# Editing a minibinder against plant heat shock protein STI

The target is heat shock protein STI from green plants (Viridiplantae).

Target sequence: MADELKAKGNAAFSSGNFEEAITYFTQAIEVDPSNHVLYSNRSASHASLKDYGAALEDAQKAADKCIELKPDFAKGYSRKGALQFFMKEWDKAIETYQKGLALEPDNQELKDGLQRAIDAIGRFASGAASAEEVKDRQNRSMADPEVQHILKDPIMQNVLRDFQEDPRGAQKHLGKPEIMAKINKLVAAGIIQVK

Starting binder: MSFSEDFEEILYFLIIVLDFQLDIVEEDDDDDLIRAIIKEAKEFKEDLIESYEENKDEFDDDDDEEEFENKVDEIDKLIDELEEMLED

All structures and changes in binding here come from computation, not experiment.

## V17A and E40L

With V17A and E40L, predicted binding is far weaker than for the starting design, our initial template. On binder helix 1, Val17 rests against target Ala44, a contact the shorter alanine loses. On helix 2, Glu40 lies against target Phe18 and hydrogen-bonds to Ser48. Leucine touches both, plus target Phe13, but cannot form that bond. Either loss could be responsible.

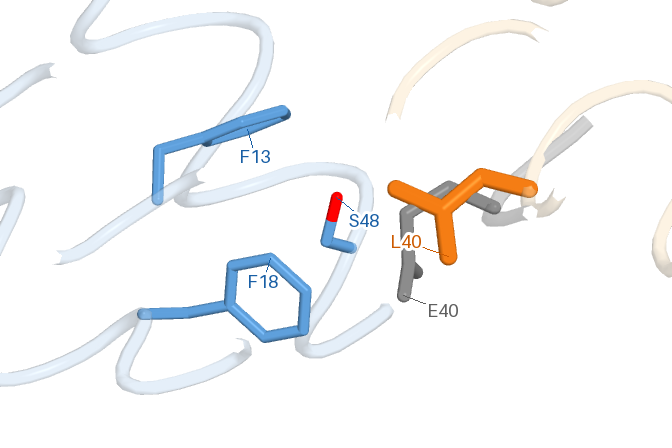
E40L beside target Phe13, Phe18 and Ser48, with the old side chain gray, the new one orange and target residues blue. Each close-up shows one of several predicted models, with close polar atoms joined by dashes; the text goes by what most predictions agree on, which may be fewer bonds.

## E40Y and D47Y

The calculation disfavors the mutant carrying E40Y and D47Y. Binder Tyr40 meets the rings of target Phe13 and Phe18 but gives up the hydrogen bond to Ser48. Binder Asp47 has a salt bridge to target Lys50, which the uncharged tyrosine only grazes. Added aromatic surface seems a poor trade for these polar interactions.

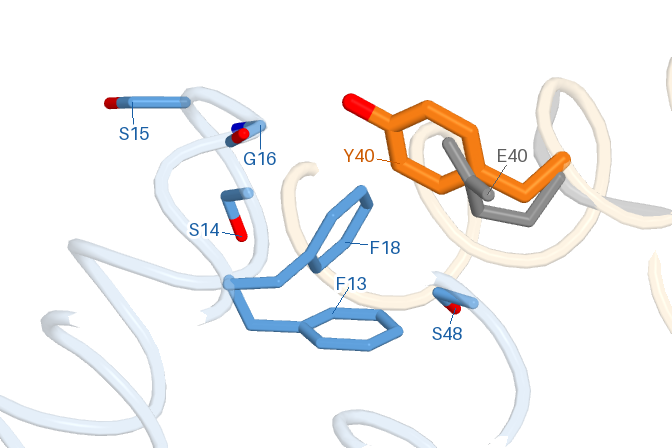
E40Y with target Phe13, Phe18 and Ser48.

## L14N and A36W

Combining L14N with A36W makes the design far less likely to bind, by the model. In the template, binder Leu14 brushes target Ala47 and Tyr52, while binder Ala36 fits against target Phe13 and Ser14. The mutant cannot be placed reliably on the target, so there are no new contacts to read. Tryptophan may be too bulky for alanine's spot, or asparagine may destabilize helix 1.

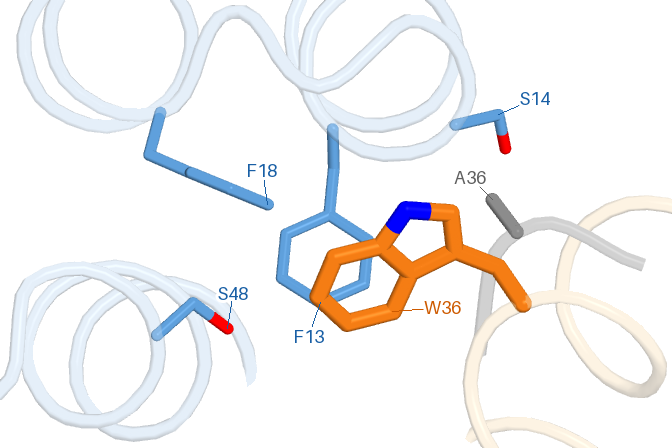
A36W with target Phe13, Ser14, Phe18 and Ser48.

## Y12Q and D30E

Y12Q with D30E leaves predicted binding about the same. Binder Tyr12 skims target Phe86, and glutamine finds no lasting partner. In the binder's loop, Asp30 has no stable contact, and the longer glutamate just reaches target Asn10. Binder Ile24 also picks up target Asn41. Both edited positions look peripheral, and the template stays as it is.

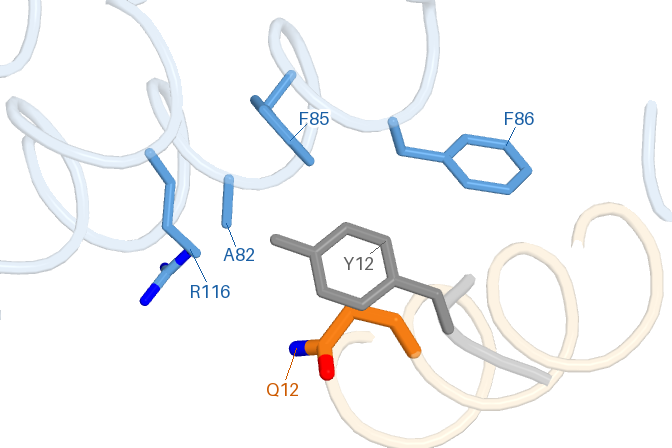
Y12Q near target Ala82, Phe85, Phe86 and Arg116.

## F13L

The single edit F13L gives stronger predicted binding, and this mutant becomes the template. Binder Phe13, on helix 1, contacts target Tyr52, Ala55, Leu56 and Phe86, and leucine retains Tyr52 and Leu56. No new contact explains the gain. Perhaps a smaller, nonaromatic side chain settles more comfortably into this hydrophobic patch.

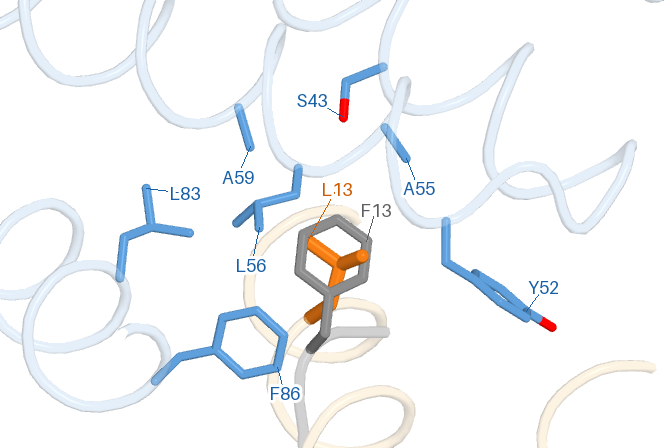
F13L among target Tyr52, Ala55, Leu56 and Phe86.

## E9H and F44H

Adding E9H and F44H is favored by the calculation, so both edits join F13L in the template. Binder His9 lies against target Phe86, as Glu9 does. On helix 2, His44 touches target Ala47 and Ser48 more lightly than Phe44. Binder Gln21, meanwhile, loses its hydrogen bonds to target Ser40 and Asn41.

These contacts offer no clear reason for the improvement. A histidine ring may suit target Phe86 better than a carboxylate does, but this mutant cannot separate the two edits.

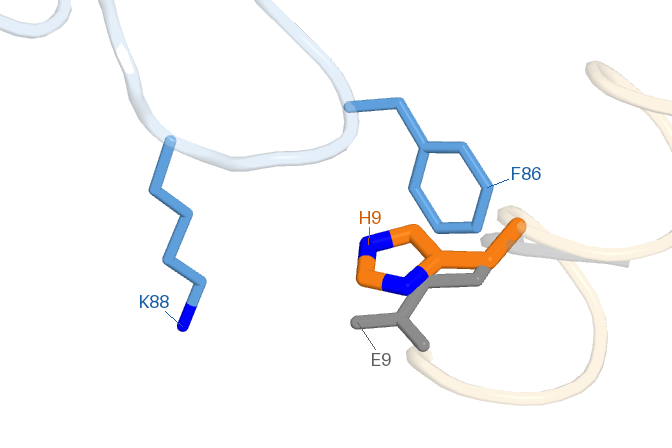
E9H next to target Phe86 and Lys88.

## E40N and D47N

Predicted binding weakens when E40N and D47N turn two helix 2 acids into neutral amides. Binder Asn40 keeps the hydrogen bond to target Ser48 and the contact with target Phe13, but no longer reaches Phe18. Binder Asn47 loses the salt bridge to target Lys50. Polarity alone appears insufficient here: length at position 40, charge at 47, or both may matter.

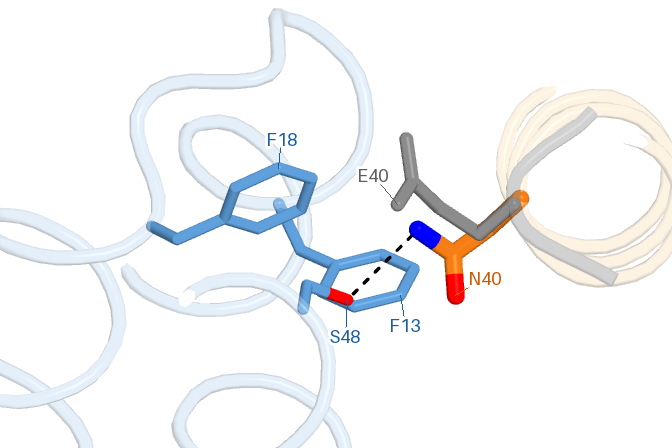
E40N with target Phe13, Phe18 and Ser48.

## L13Y and A36I

The pair L13Y and A36I is strongly disfavored by the calculation. Binder Leu13 sits against target Tyr52, Ala55 and Leu56 in the template, whereas tyrosine keeps only Tyr52 and adds Ala47. Binder Ile36 meets target Phe13 and Ser14, as alanine does, but with more bulk.

Elsewhere, binder Gln21 and Leu33 lose contact with target Ala44 and Asn10, respectively. New links from binder Asp28 to target Lys6, and from binder His44 to target Ala47 and Tyr52, do not compensate. Crowding at either edited site is plausible.

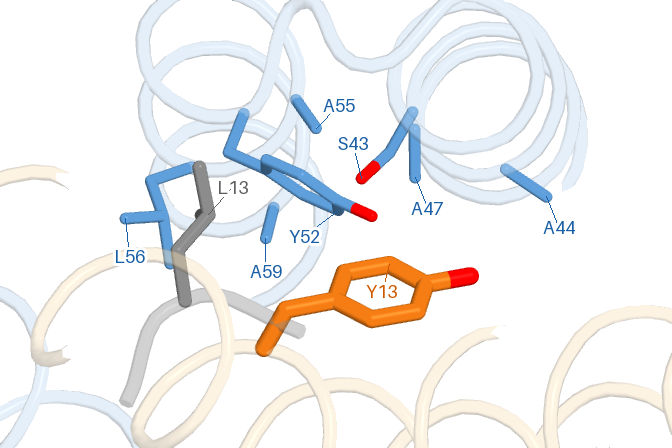
L13Y among target Ala47, Tyr52, Ala55 and Leu56.

## H9D

With H9D alone, the model rates the design less likely to bind. Binder Asp9 still touches target Phe86, and binder Leu13 and Ile37 even gain contacts with target Phe86 and Phe13, respectively. Because the edit is isolated, it shows a computed preference for histidine over aspartate. A likely reason is that a charged carboxylate is costly to hold against a nonpolar ring, which also fits the earlier result with E9H.

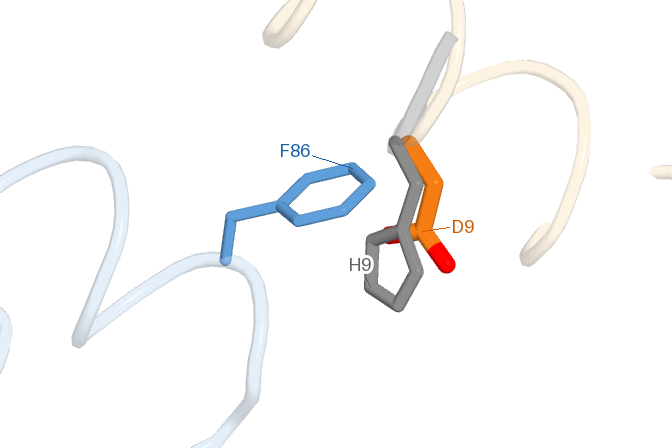
H9D beside target Phe86.

## L13R and E27A

L13R together with E27A weakens predicted binding. Binder Arg13 lies against target Tyr52 and hydrogen-bonds to it, but leaves Ala55 and Leu56. At the end of helix 1, Ala27 cannot make Glu27's salt bridge to target Lys70. The whole binder shifts, with its Ile10, Val17 and Ile24 coming away from target Tyr52, Ala44 and Val37, respectively. A long, charged side chain in a hydrophobic patch could cause that movement, though the missing salt bridge may contribute.

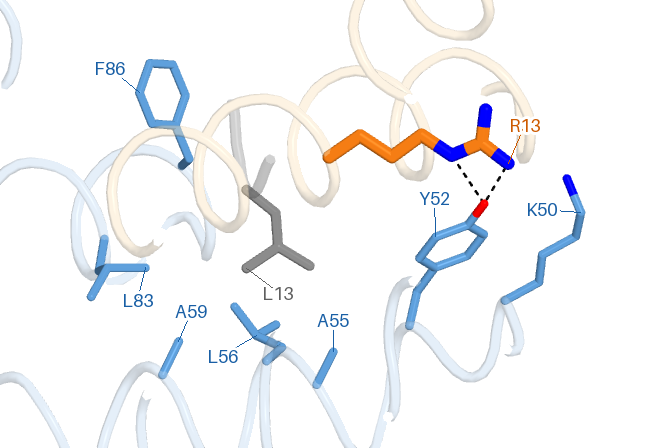
L13R with target Tyr52, Ala55 and Leu56.

## L13Y and I24Q

Pairing L13Y with I24Q yields a mutant that is less likely to bind, according to the model. Binder Tyr13 hydrogen-bonds to the backbone of target Ser43 and contacts Ala47 and Ala55, losing Tyr52 and Leu56. Binder Gln24 preserves isoleucine's contact with target Val37 and adds a hydrogen bond to Asn41. Both tyrosine mutants and the arginine mutant abandon target Leu56, which casts suspicion on position 13, although each carries a second edit.

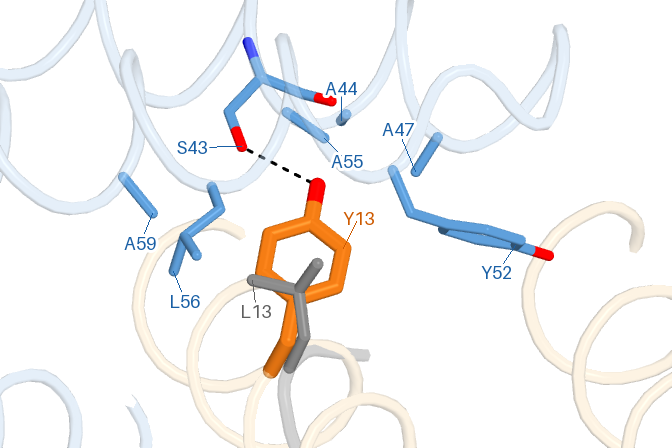
L13Y near target Ser43, Ala47, Tyr52 and Ala55.

## E27L and D47P

The calculation favors the template over the mutant with E27L and D47P. The binder loses its salt bridges to target Lys70 and Lys50, and neither new residue holds a contact. Proline may also distort helix 2, since it lacks the backbone NH used in helical hydrogen bonding. Binder Gln21 regains its bonds to target Ser40 and Asn41, but that is evidently not enough.

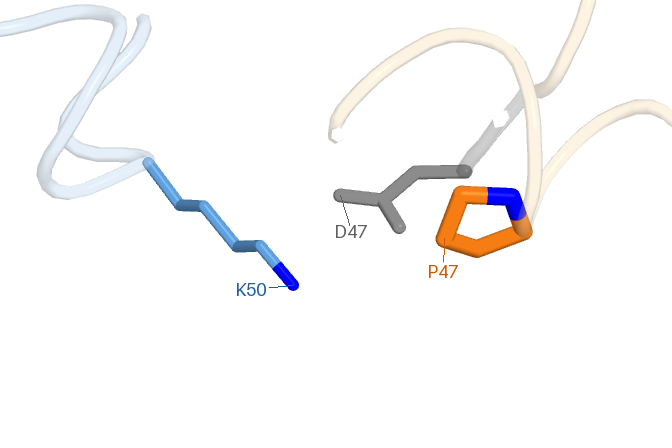
D47P near target Lys50.

## F20L and L33K

After F20L and L33K, the design is about as likely to bind as before, by the model, and neither edit is kept. Binder Phe20 spans target Ser40, Ala62, Ala63 and Arg79, while leucine contacts Ala59 and Arg79. Binder Lys33 lies along target Asn10 and Phe13 as Leu33 does, and its amino group adds hydrogen bonds to Asn10 and Asn41.

Binder Gln21 also recovers its hydrogen bonds, while binder Asp19 loses a backbone hydrogen bond to target Arg79. Gains and losses may cancel, or both edits may simply be tolerated.

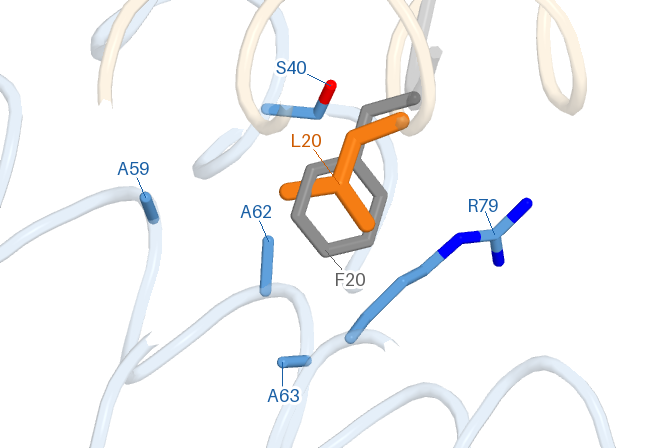
F20L among target Ser40, Ala59, Ala62, Ala63 and Arg79.

## L14M and E27D

Two conservative edits, L14M and E27D, give weaker predicted binding. Binder Met14 loses leucine's light touch on target Ala47 and Tyr52, although binder His44 now engages Tyr52. Binder Asp27 has glutamate's charge but makes no salt bridge to target Lys70, probably because it is one carbon shorter.

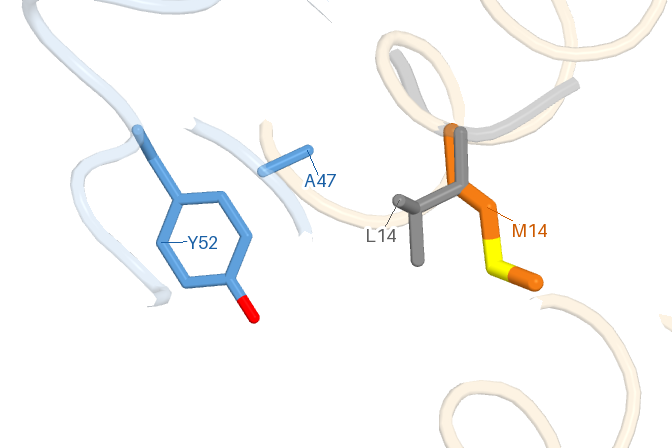
L14M beside target Ala47 and Tyr52.

## V17I and F20M

V17I with F20M strengthens predicted binding, and both edits enter the template. Binder Ile17 keeps valine's partners, target Ser43 and Ala44, with slightly more hydrophobic bulk. Binder Met20 retains target Ser40, Ala62 and Arg79 and exchanges Ala63 for Ala59.

Nearby, binder Ile16 gains contact with target Arg79 and binder Gln21 hydrogen-bonds to target Ser40 again, while binder Asp19 loses its backbone bond to Arg79. Fuller packing at 17 or a more flexible side chain at 20 may seat the helix better, but neither edit is tested alone.

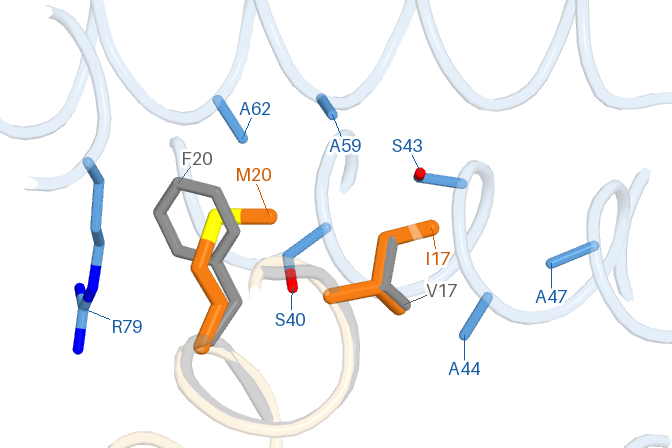
V17I and F20M with target Ser40, Ser43, Ala44, Ala59, Ala62 and Arg79.

## The resulting design

The best design overall carries E9H, F13L, V17I, F20M and F44H. Its interface is modelled with confidence, and its predicted binding is far stronger than the starting binder's.

Final sequence: MSFSEDFEHILYLLIIILDMQLDIVEEDDDDDLIRAIIKEAKEHKEDLIESYEENKDEFDDDDDEEEFENKVDEIDKLIDELEEMLED

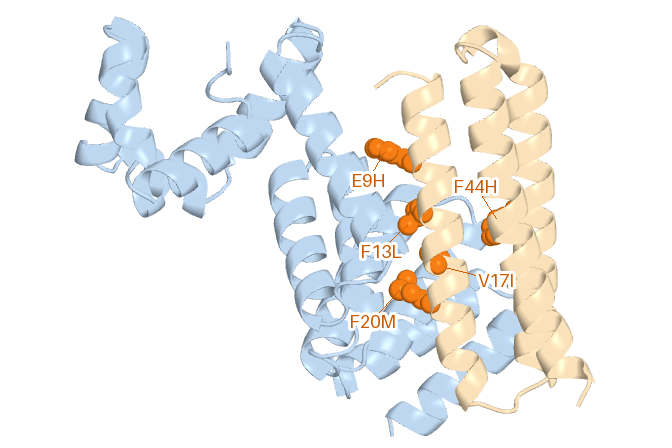
The final complex, with the target pale blue, the binder pale orange and side chains that differ from the start as orange spheres.

## What this target wants from a binder

The predictions favor a helix 1 face of medium-sized hydrophobic side chains. The clearest case is binder Leu13, against target Tyr52, Ala55 and Leu56. Binder Ile17 and Met20 are favored as a pair, covering the surface around target Ala44, Ala59 and Ala62. Beside target Phe86, histidine is preferred to aspartate at binder position 9.

Around this core, the favored design keeps polar groups that can reach their partners. Binder Gln21 hydrogen-bonds to target Ser40 and Asn41, and binder Glu40 to target Ser48. Binder Asp47 pairs with target Lys50, while binder Asp19 and Asp23, neither of them edited, meet the positive patch of target Lys75 and Arg79. Binder Glu27 also seems worth keeping, though its salt bridge is not seen in the final model.

The calculations argue against tyrosine or arginine at binder position 13, alanine at 17, bulk at 36, and replacing the acids at 27, 40 and 47. These warnings all come from paired edits, so each residue's share of the blame is uncertain.